# What a Decarboxylase Surface Asks of a Two-Helix Binder

The target is 4-carboxymuconolactone decarboxylase from Acetobacteraceae, and the sequence shown may be only one domain of it. The site poses a mixed chemical problem. Greasy side chains (Pro8, Ala9, Ala15, Tyr18, Leu22, Val28, Phe180) lie among charged ones (Asp5, Glu19, Arg23, Lys33), so a binder must bury the first group without leaving the second unanswered.

Every structure and every outcome in these notes was computed, not measured, and whether any of these designs really binds is unknown.

Target sequence: MRLPDADPAQSPELAAAYEEFLRTRGIVSNVMKSFAHAPAGLSAIVDLGSYCRYGTDLTEKQKELVILITGRGVAYAWHHHAPLGLKAGLSEAQLQALRDGQVPDGLEEAESALSAYVFAYAALKGVPAAIFARMQAAFSPRQITDVNITAGYYLCLASSIIAMEVQPDAPQVLDAATSFHATAERA

Starting design, a 68-residue minibinder: SIEELEKELKKLRKELIKALVKYLKALDKLAESDDPDDLEEVKESRDELKAAFMKMQQAKKELKKASQ

Co-folded model of the target and the binder:
Amino acid sequence: MRLPDADPAQSPELAAAYEEFLRTRGIVSNVMKSFAHAPAGLSAIVDLGSYCRYGTDLTEKQKELVILITGRGVAYAWHHHAPLGLKAGLSEAQLQALRDGQVPDGLEEAESALSAYVFAYAALKGVPAAIFARMQAAFSPRQITDVNITAGYYLCLASSIIAMEVQPDAPQVLDAATSFHATAERA
Amino acid sequence: SIEELEKELKKLRKELIKALVKYLKALDKLAESDDPDDLEEVKESRDELKAAFMKMQQAKKELKKASQ
Repeated sequence: MRLPDADPAQSPELAAAYEEFLRTRGIVSNVMKSFAHAPAGLSAIVDLGSYCRYGTDLTEKQKELVILITGRGVAYAWHHHAPLGLKAGLSEAQLQALRDGQVPDGLEEAESALSAYVFAYAALKGVPAAIFARMQAAFSPRQITDVNITAGYYLCLASSIIAMEVQPDAPQVLDAATSFHATAERA
Repeated sequence: SIEELEKELKKLRKELIKALVKYLKALDKLAESDDPDDLEEVKESRDELKAAFMKMQQAKKELKKASQ
């Protein structure tokens, strides 16, 4: 990581942001540490991430497709999310297709349409009318908006990870972390 | 009084920051070593941080109740 770690002992605002994140997640991930020199910005990123995780009208498989496509070529993103993609029902062959920049075979129409849409979205060169029509046929305006928010959020993270050379979180750290959050406060 | 609760919250916040920094440092050590002693330090500092969260949550509830 190309910036020094921010020190929560030197910033009450950072400590407050870390308090909320630690209480709900049990760790501060390396990508979140990369925003920590701007504590209010970190808080906004965490809130947006919580919406993307818990507030959208997307299935777990749909979320992982968005994350894996927007994070394609970003080792940090795939280190964390390829196993979650498998858990959500993607096959190894489907993960390989995504890694290769292709819409996987064997997806249901909604997930196939979503994958094509997110590839076009992430290219930042416009979304062809035929691709958007498939999205409209498969998803509500609310769901398409949720895809846009989720894709935008994970592109923000991916860009920062690459620019700051953020390293994946160590497996033993991920294993050791536990949530301090009470069930009512997880949302 | 509200003033007394606010002073207690300030004190508890300092204690929380110490526990938070200790926990983050323990995680950094574990990340580099994967040593059983470093894992134990993570568990101990995690428990201390959890206790500090609980004290802060209780004090915040008392202040909110006193403030309506």

The binder's helix 1 laid a row of leucines along the target, and its helix 2 added Arg46, Lys50 and Phe53 around the target's Phe180. Each trial below altered the working design, meaning the best so far. A variant replaced it only if predicted to be better.

## Trial 1: isoleucine in place of Arg46

Binder with isoleucine in place of Arg46: a weaker predicted hit than the working design. In helix 2, Arg46 had hydrogen-bonded to the target's Ala176 backbone and to Thr178, while lying against Phe180. The variant's pose was too uncertain to read new contacts. A likely reason for the loss is that isoleucine's side chain cannot form hydrogen bonds.

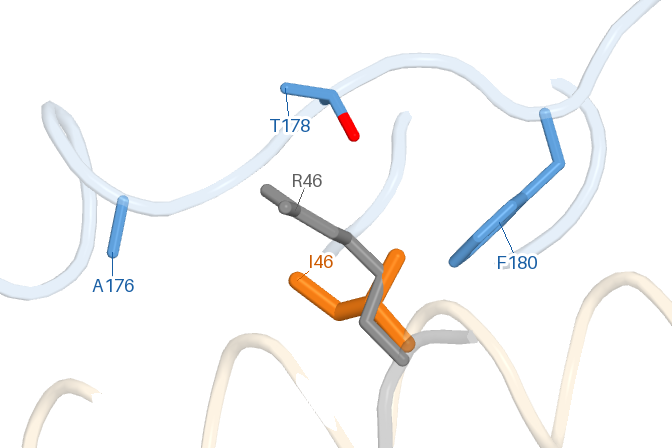
Isoleucine in place of Arg46, laid onto the earlier design's pose, with the old side chain gray, the new one orange and the target's Ala176, Thr178 and Phe180 blue. Each close-up shows one of several predicted models, with close polar atoms joined by dashes; the text goes by what most predictions agree on, which may be fewer bonds.

## Trial 2: leucine in place of Lys50 and of Phe53

The variant with leucine in place of both Lys50 and Phe53 was predicted to be a weaker binder than the working design. Both residues sit in helix 2. Lys50 had rested on the target's Phe180, and Phe53 had touched Glu19, Arg23 and Phe180. The new pose was unreliable, so the contacts explain little. Losing a charge at 50 and an aromatic ring at 53 may both have mattered, and the trial cannot separate them.

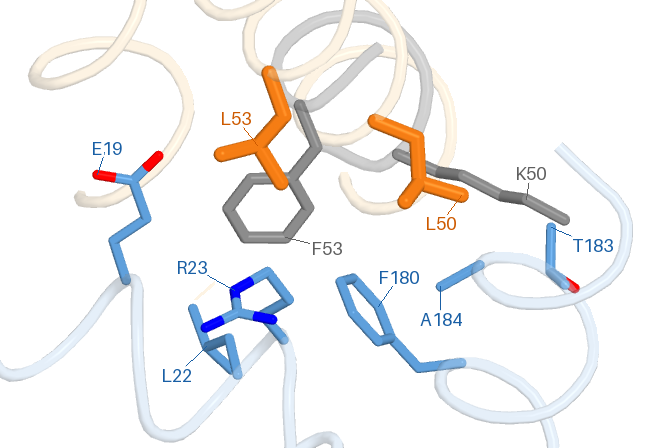
Leucine in place of Lys50 and Phe53, with the target's Glu19, Leu22, Arg23, Phe180, Thr183 and Ala184.

## Trial 3: alanine in place of Leu24

Introduced into the binder, alanine in place of Leu24 gave a predicted affinity that was severely compromised. Leu24, in helix 1, had packed against the target's Tyr18 and Val28. No dependable pose came back for the variant. The plausible inference is one of size: alanine is too small to fill the space leucine had occupied between those two residues.

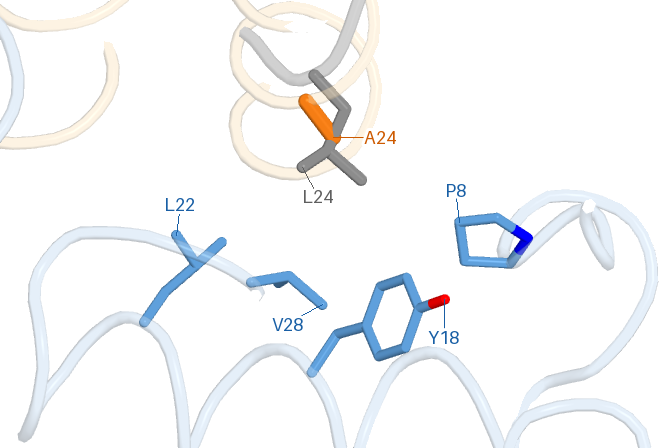
Alanine in place of Leu24, with the target's Pro8, Tyr18, Leu22 and Val28.

## Trial 4: isoleucine in place of Leu16 and of Val21

For the variant with isoleucine in place of both Leu16 and Val21, binding was expected to be on par with the working design's. Both positions are in helix 1. Residue 16 still met the target's Glu19, and residue 21 still met Ala9. The binder's Tyr23 also gained contact with Phe180. These swaps exchanged one greasy, similarly sized side chain for another, which probably explains the small effect. The working design was kept.

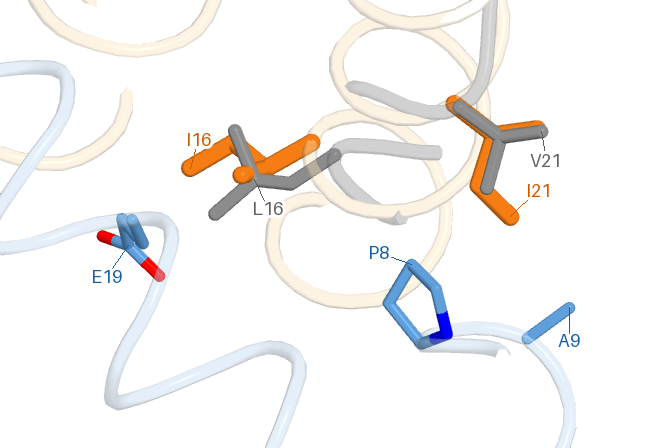
Isoleucine in place of Val21 and Leu16, with the target's Pro8, Ala9 and Glu19.

## Trial 5: threonine in place of Asp34

Binder with threonine in place of Asp34: a predicted hit comparable to the working design. Asp34, in the loop between the helices, had touched the target's Gln172, and threonine held no steady contact. Elsewhere, the binder's Arg46 gained a hydrogen bond to Ser179. The loop contact seems to have been worth little, or else its loss was offset. Asp34 stayed.

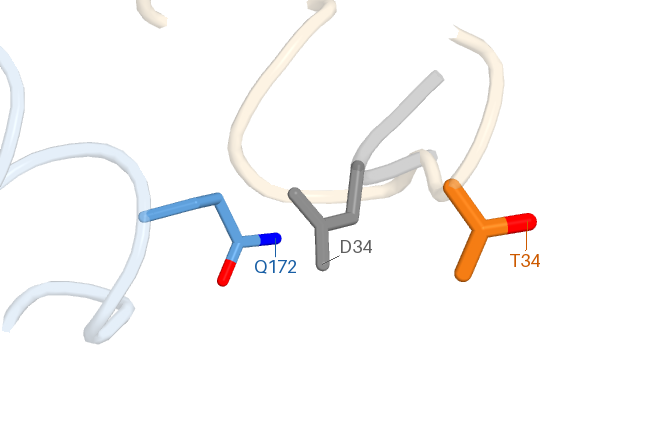
Threonine in place of Asp34, with the target's Gln172.

## Trial 6: methionine in place of Phe53

The variant with methionine in place of Phe53 was predicted to be a stronger binder than the working design, and the mutation was carried forward. Phe53 had touched the target's Glu19, Arg23 and Phe180; Met53 kept only Glu19. Its neighbors took up Phe180 instead: the binder's Tyr23 packed on it, and Lys50 hydrogen-bonded to its backbone. Perhaps the slimmer, more flexible methionine gave them room.

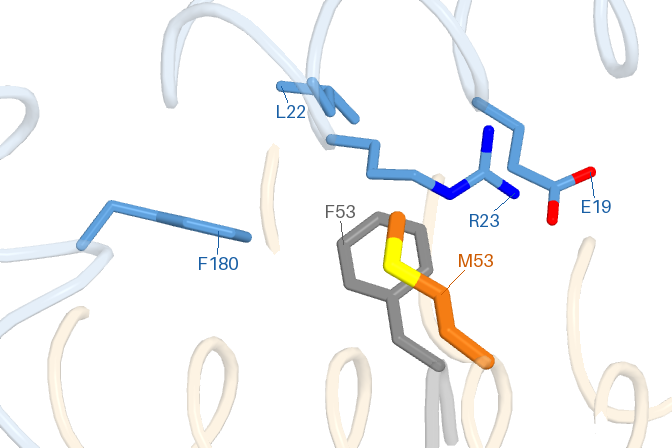
Methionine in place of Phe53, with the target's Glu19, Leu22, Arg23 and Phe180.

## Trial 7: phenylalanine in place of Leu24, arginine in place of Lys50

Introduced into the binder, phenylalanine in place of Leu24 together with arginine in place of Lys50 gave a predicted affinity that was compromised. Phe24 kept the target's Tyr18 and exchanged Leu22 for Val28. Arg50 kept Thr183 but lost Lys50's contacts with Phe180, including the backbone hydrogen bond. That loss may have contributed, since arginine kept the charge but not the contact. The two mutations were not tested apart.

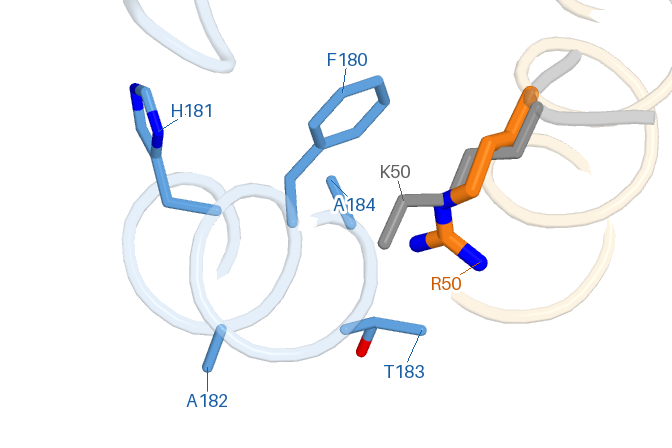
Arginine in place of Lys50, with the target's Phe180, His181, Ala182, Thr183 and Ala184.

## Trial 8: glutamine in place of Leu27

For the variant with glutamine in place of Leu27, binding was expected to be weaker than the working design's. Leu27, in helix 1, had packed on the target's Ile27; Gln27 met Val173 instead. The binder's Leu24 also lost Leu22, and Asp34 lost Gln172. A polar side chain probably suits these greasy neighbors less well than leucine.

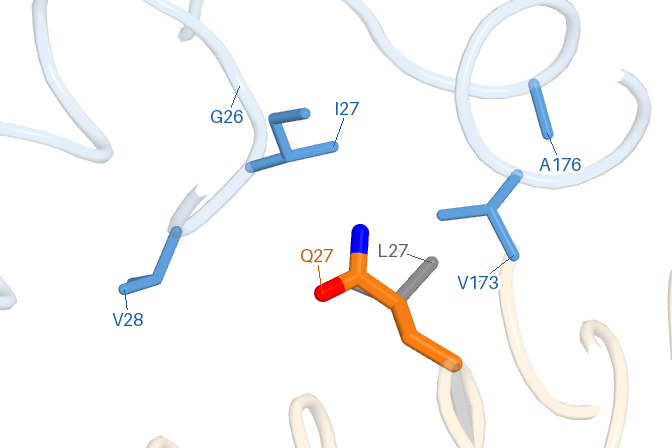
Glutamine in place of Leu27, with the target's Gly26, Ile27, Val28, Val173 and Ala176.

## Trial 9: proline in place of Leu30

Binder with proline in place of Leu30: a weaker predicted hit than the working design. Near the end of helix 1, Leu30 had packed on the target's Gln172 and hydrogen-bonded to it through its own backbone. Proline kept only a marginal contact and lost the hydrogen bond. Proline also tends to disrupt helices, a likely part of the cost.

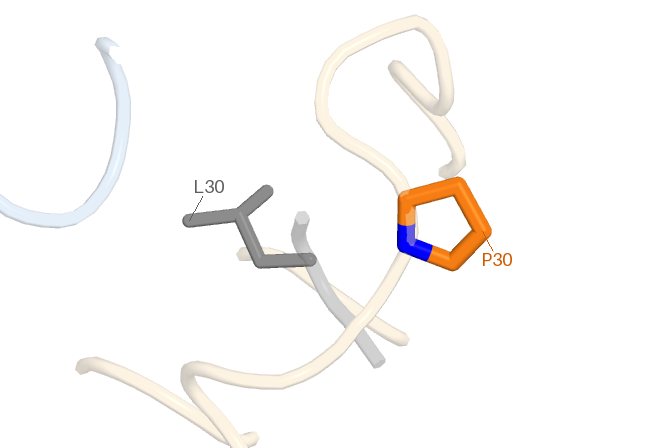
Proline in place of Leu30, with the old binder laid onto the new pose and no target residue close enough to be drawn.

## Trial 10: lysine in place of Leu20, methionine in place of Leu24

The variant with lysine in place of Leu20 and methionine in place of Leu24 was predicted to be a far weaker binder than the working design. Leu20 had been the busiest residue of helix 1, touching the target's Pro8, Tyr18, Glu19 and Leu22, while Leu24 had met Tyr18 and Leu22. The new pose was not trustworthy. Lysine's charge is a poor match for a largely greasy pocket, though the pair leaves the blame undivided.

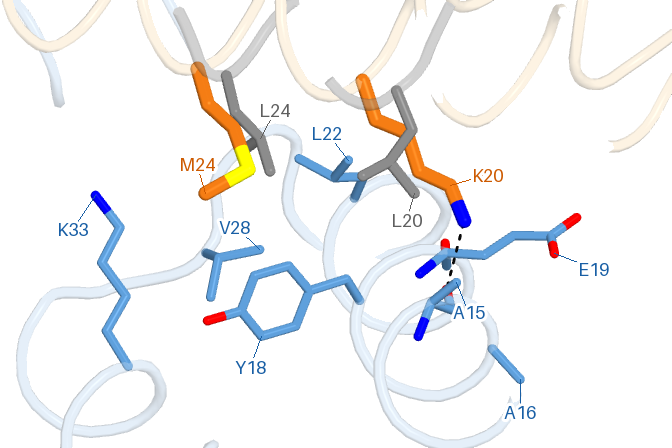
Lysine in place of Leu20 and methionine in place of Leu24, with the target's Ala15, Ala16, Tyr18, Glu19, Leu22, Val28 and Lys33.

## Trial 11: leucine in place of Met53

Introduced into the binder, leucine in place of Met53 gave a predicted affinity that was severely compromised. Leu53 still touched the target's Glu19, as Met53 had. Around it, the binder's Tyr23 lost Phe180, Leu24 lost Leu22, and Leu20 exchanged Glu19 for Ala15. These shifts are modest and do not account for so large a drop.

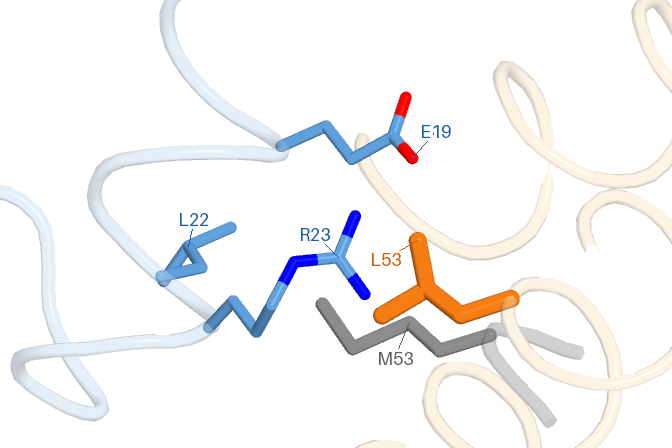
Leucine in place of Met53, with the target's Glu19, Leu22 and Arg23.

## Trial 12: arginine in place of Leu49, tyrosine in place of Lys50

For the variant with arginine in place of Leu49 and tyrosine in place of Lys50, binding was expected to be weaker than the working design's. Arg49 gained a salt bridge with the target's Glu19 and packed on Leu22. Tyr50, however, gave up Lys50's hydrogen bonds to Thr183 and the Phe180 backbone, and the binder's Leu20 lost Pro8, Tyr18 and Leu22. The new salt bridge evidently did not cover the pair's combined cost in the model.

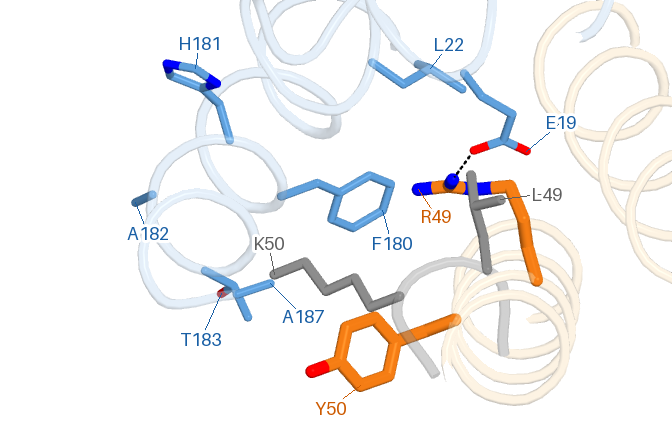
Tyrosine in place of Lys50 and arginine in place of Leu49, with the target's Glu19, Leu22, Phe180, His181, Ala182, Thr183 and Ala187.

## Trial 13: glutamine in place of Leu27, lysine in place of Met56

Binder with glutamine in place of Leu27 and lysine in place of Met56: a predicted hit comparable to the working design. Gln27 hydrogen-bonded to the target's Gly26 backbone and touched Val173. Met56, in helix 2, had no steady contact, whereas Lys56 formed a salt bridge with Glu19. Glutamine alone had been predicted to weaken binding, so Lys56 probably offset its cost. Neither mutation was kept.

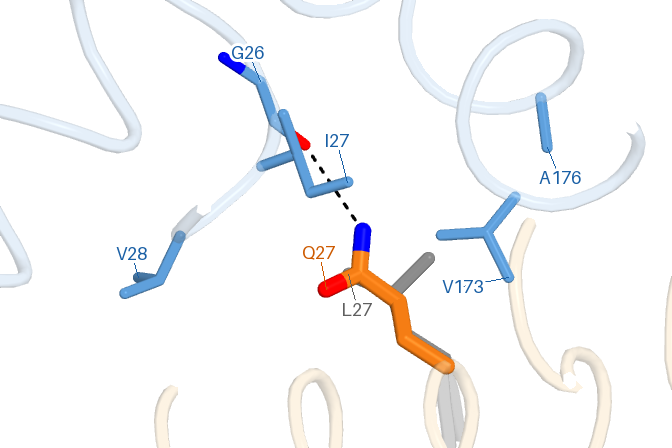
Glutamine in place of Leu27, with the target's Gly26, Ile27, Val28, Val173 and Ala176.

## Trial 14: lysine in place of Met56, aspartate in place of Gln57

The variant with lysine in place of Met56 and aspartate in place of Gln57 was predicted to be a far stronger binder than the working design, and both mutations were carried forward. Neither old residue had touched the target steadily. Lys56 formed a salt bridge with the target's Glu19, and Asp57 formed one with Arg23. Each also sat near a like charge, but the opposite-charge pairings plausibly outweighed that. Aspartate was never tried alone, so the credit is shared.

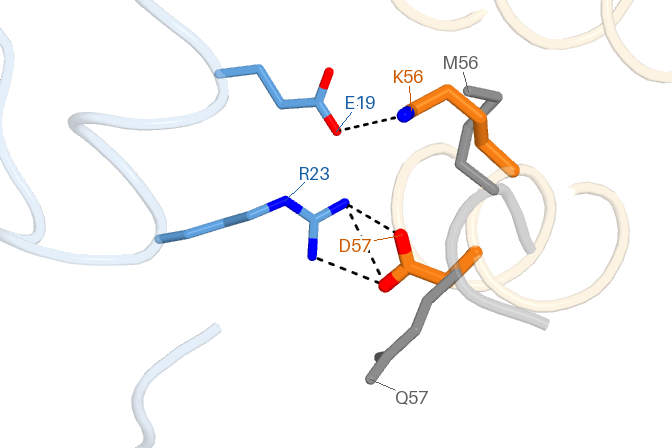
Lysine in place of Met56 and aspartate in place of Gln57, with the target's Glu19 and Arg23.

## Trial 15: tyrosine in place of Leu20

Introduced into the binder, tyrosine in place of Leu20 gave a predicted affinity that was severely compromised. Leu20 now met the target's Ala15 and Tyr18. Tyr20 touched those and Pro8, Glu19 and Leu22, and hydrogen-bonded to the Ala15 backbone. Meanwhile, the binder's Tyr23 lost Phe180, and Lys50 lost its hydrogen bond there. The contact changes do not explain the large drop; tyrosine's bulk may have carried a cost they do not show.

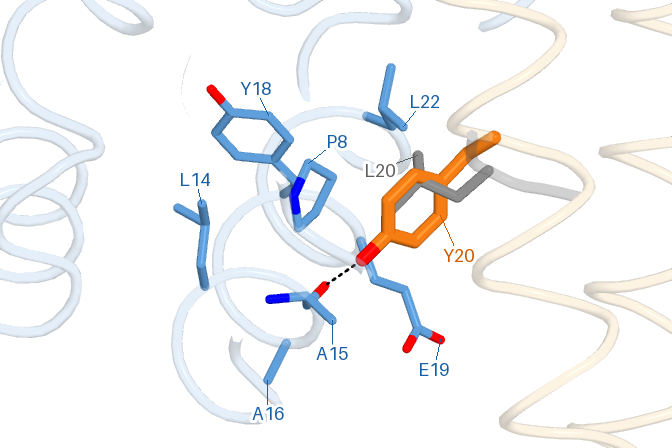
Tyrosine in place of Leu20, with the target's Pro8, Leu14, Ala15, Ala16, Tyr18, Glu19 and Leu22.

## Trial 16: arginine in place of Val21, serine in place of Asp34

For the variant with arginine in place of Val21 and serine in place of Asp34, binding was expected to be weaker than the working design's. Arg21 kept the target's Ala9 and gained a salt bridge with Asp7. Ser34 lost an already marginal contact with Gln172. Since threonine at 34 had earlier made little difference, Arg21 is the likelier source of the cost, perhaps because a long charged chain suits the spot beside Ala9 poorly.

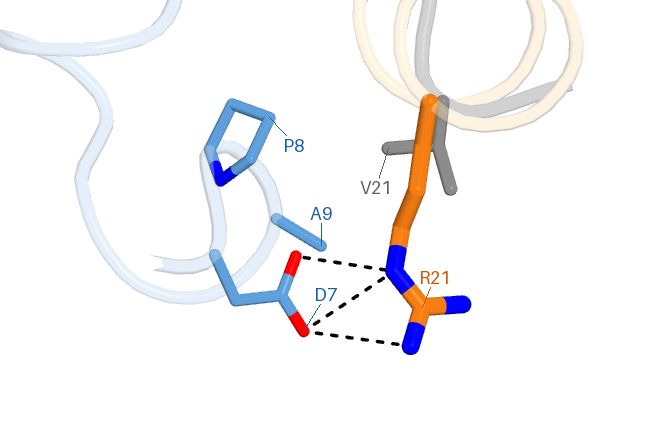
Arginine in place of Val21, with the target's Asp7, Pro8 and Ala9.

## The final design

The overall best was the design from trial 14, carrying Met53, Lys56 and Asp57. It was predicted to bind far more strongly than the starting design.

Final design: SIEELEKELKKLRKELIKALVKYLKALDKLAESDDPDDLEEVKESRDELKAAMMKKDQAKKELKKASQ

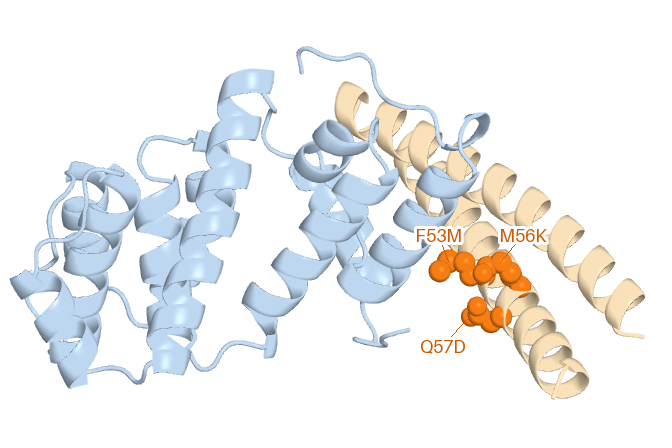
The whole final complex, target pale blue and binder pale orange, with the side chains that differ from the start shown as orange spheres.

## What this target wants from a binder

The predictions favor a greasy helix 1. Leucine did best at 20 and 24, which face the target's Tyr18 and its neighbors: alanine at 24 and tyrosine at 20 each cost a great deal, and the paired changes there also lost. Position 27 favors leucine over glutamine. Positions 16 and 21 tolerate isoleucine, but arginine at 21 looks unwise. Position 30 should keep a residue that supports the helix and its backbone hydrogen bond to Gln172, not proline. The loop position 34 appears forgiving.

Helix 2 needs more polar chemistry. Arginine is favored at 46 and lysine at 50, both near Phe180, although every change at 50 came with another mutation. Position 53 favors methionine over phenylalanine, and leucine there is best avoided. At 56 and 57, lysine and aspartate together answer Glu19 and Arg23 with opposite charges, the most rewarding change predicted here. New charges are not helpful everywhere, though: those at 21 and 49 gained salt bridges, yet came in variants predicted to be weaker.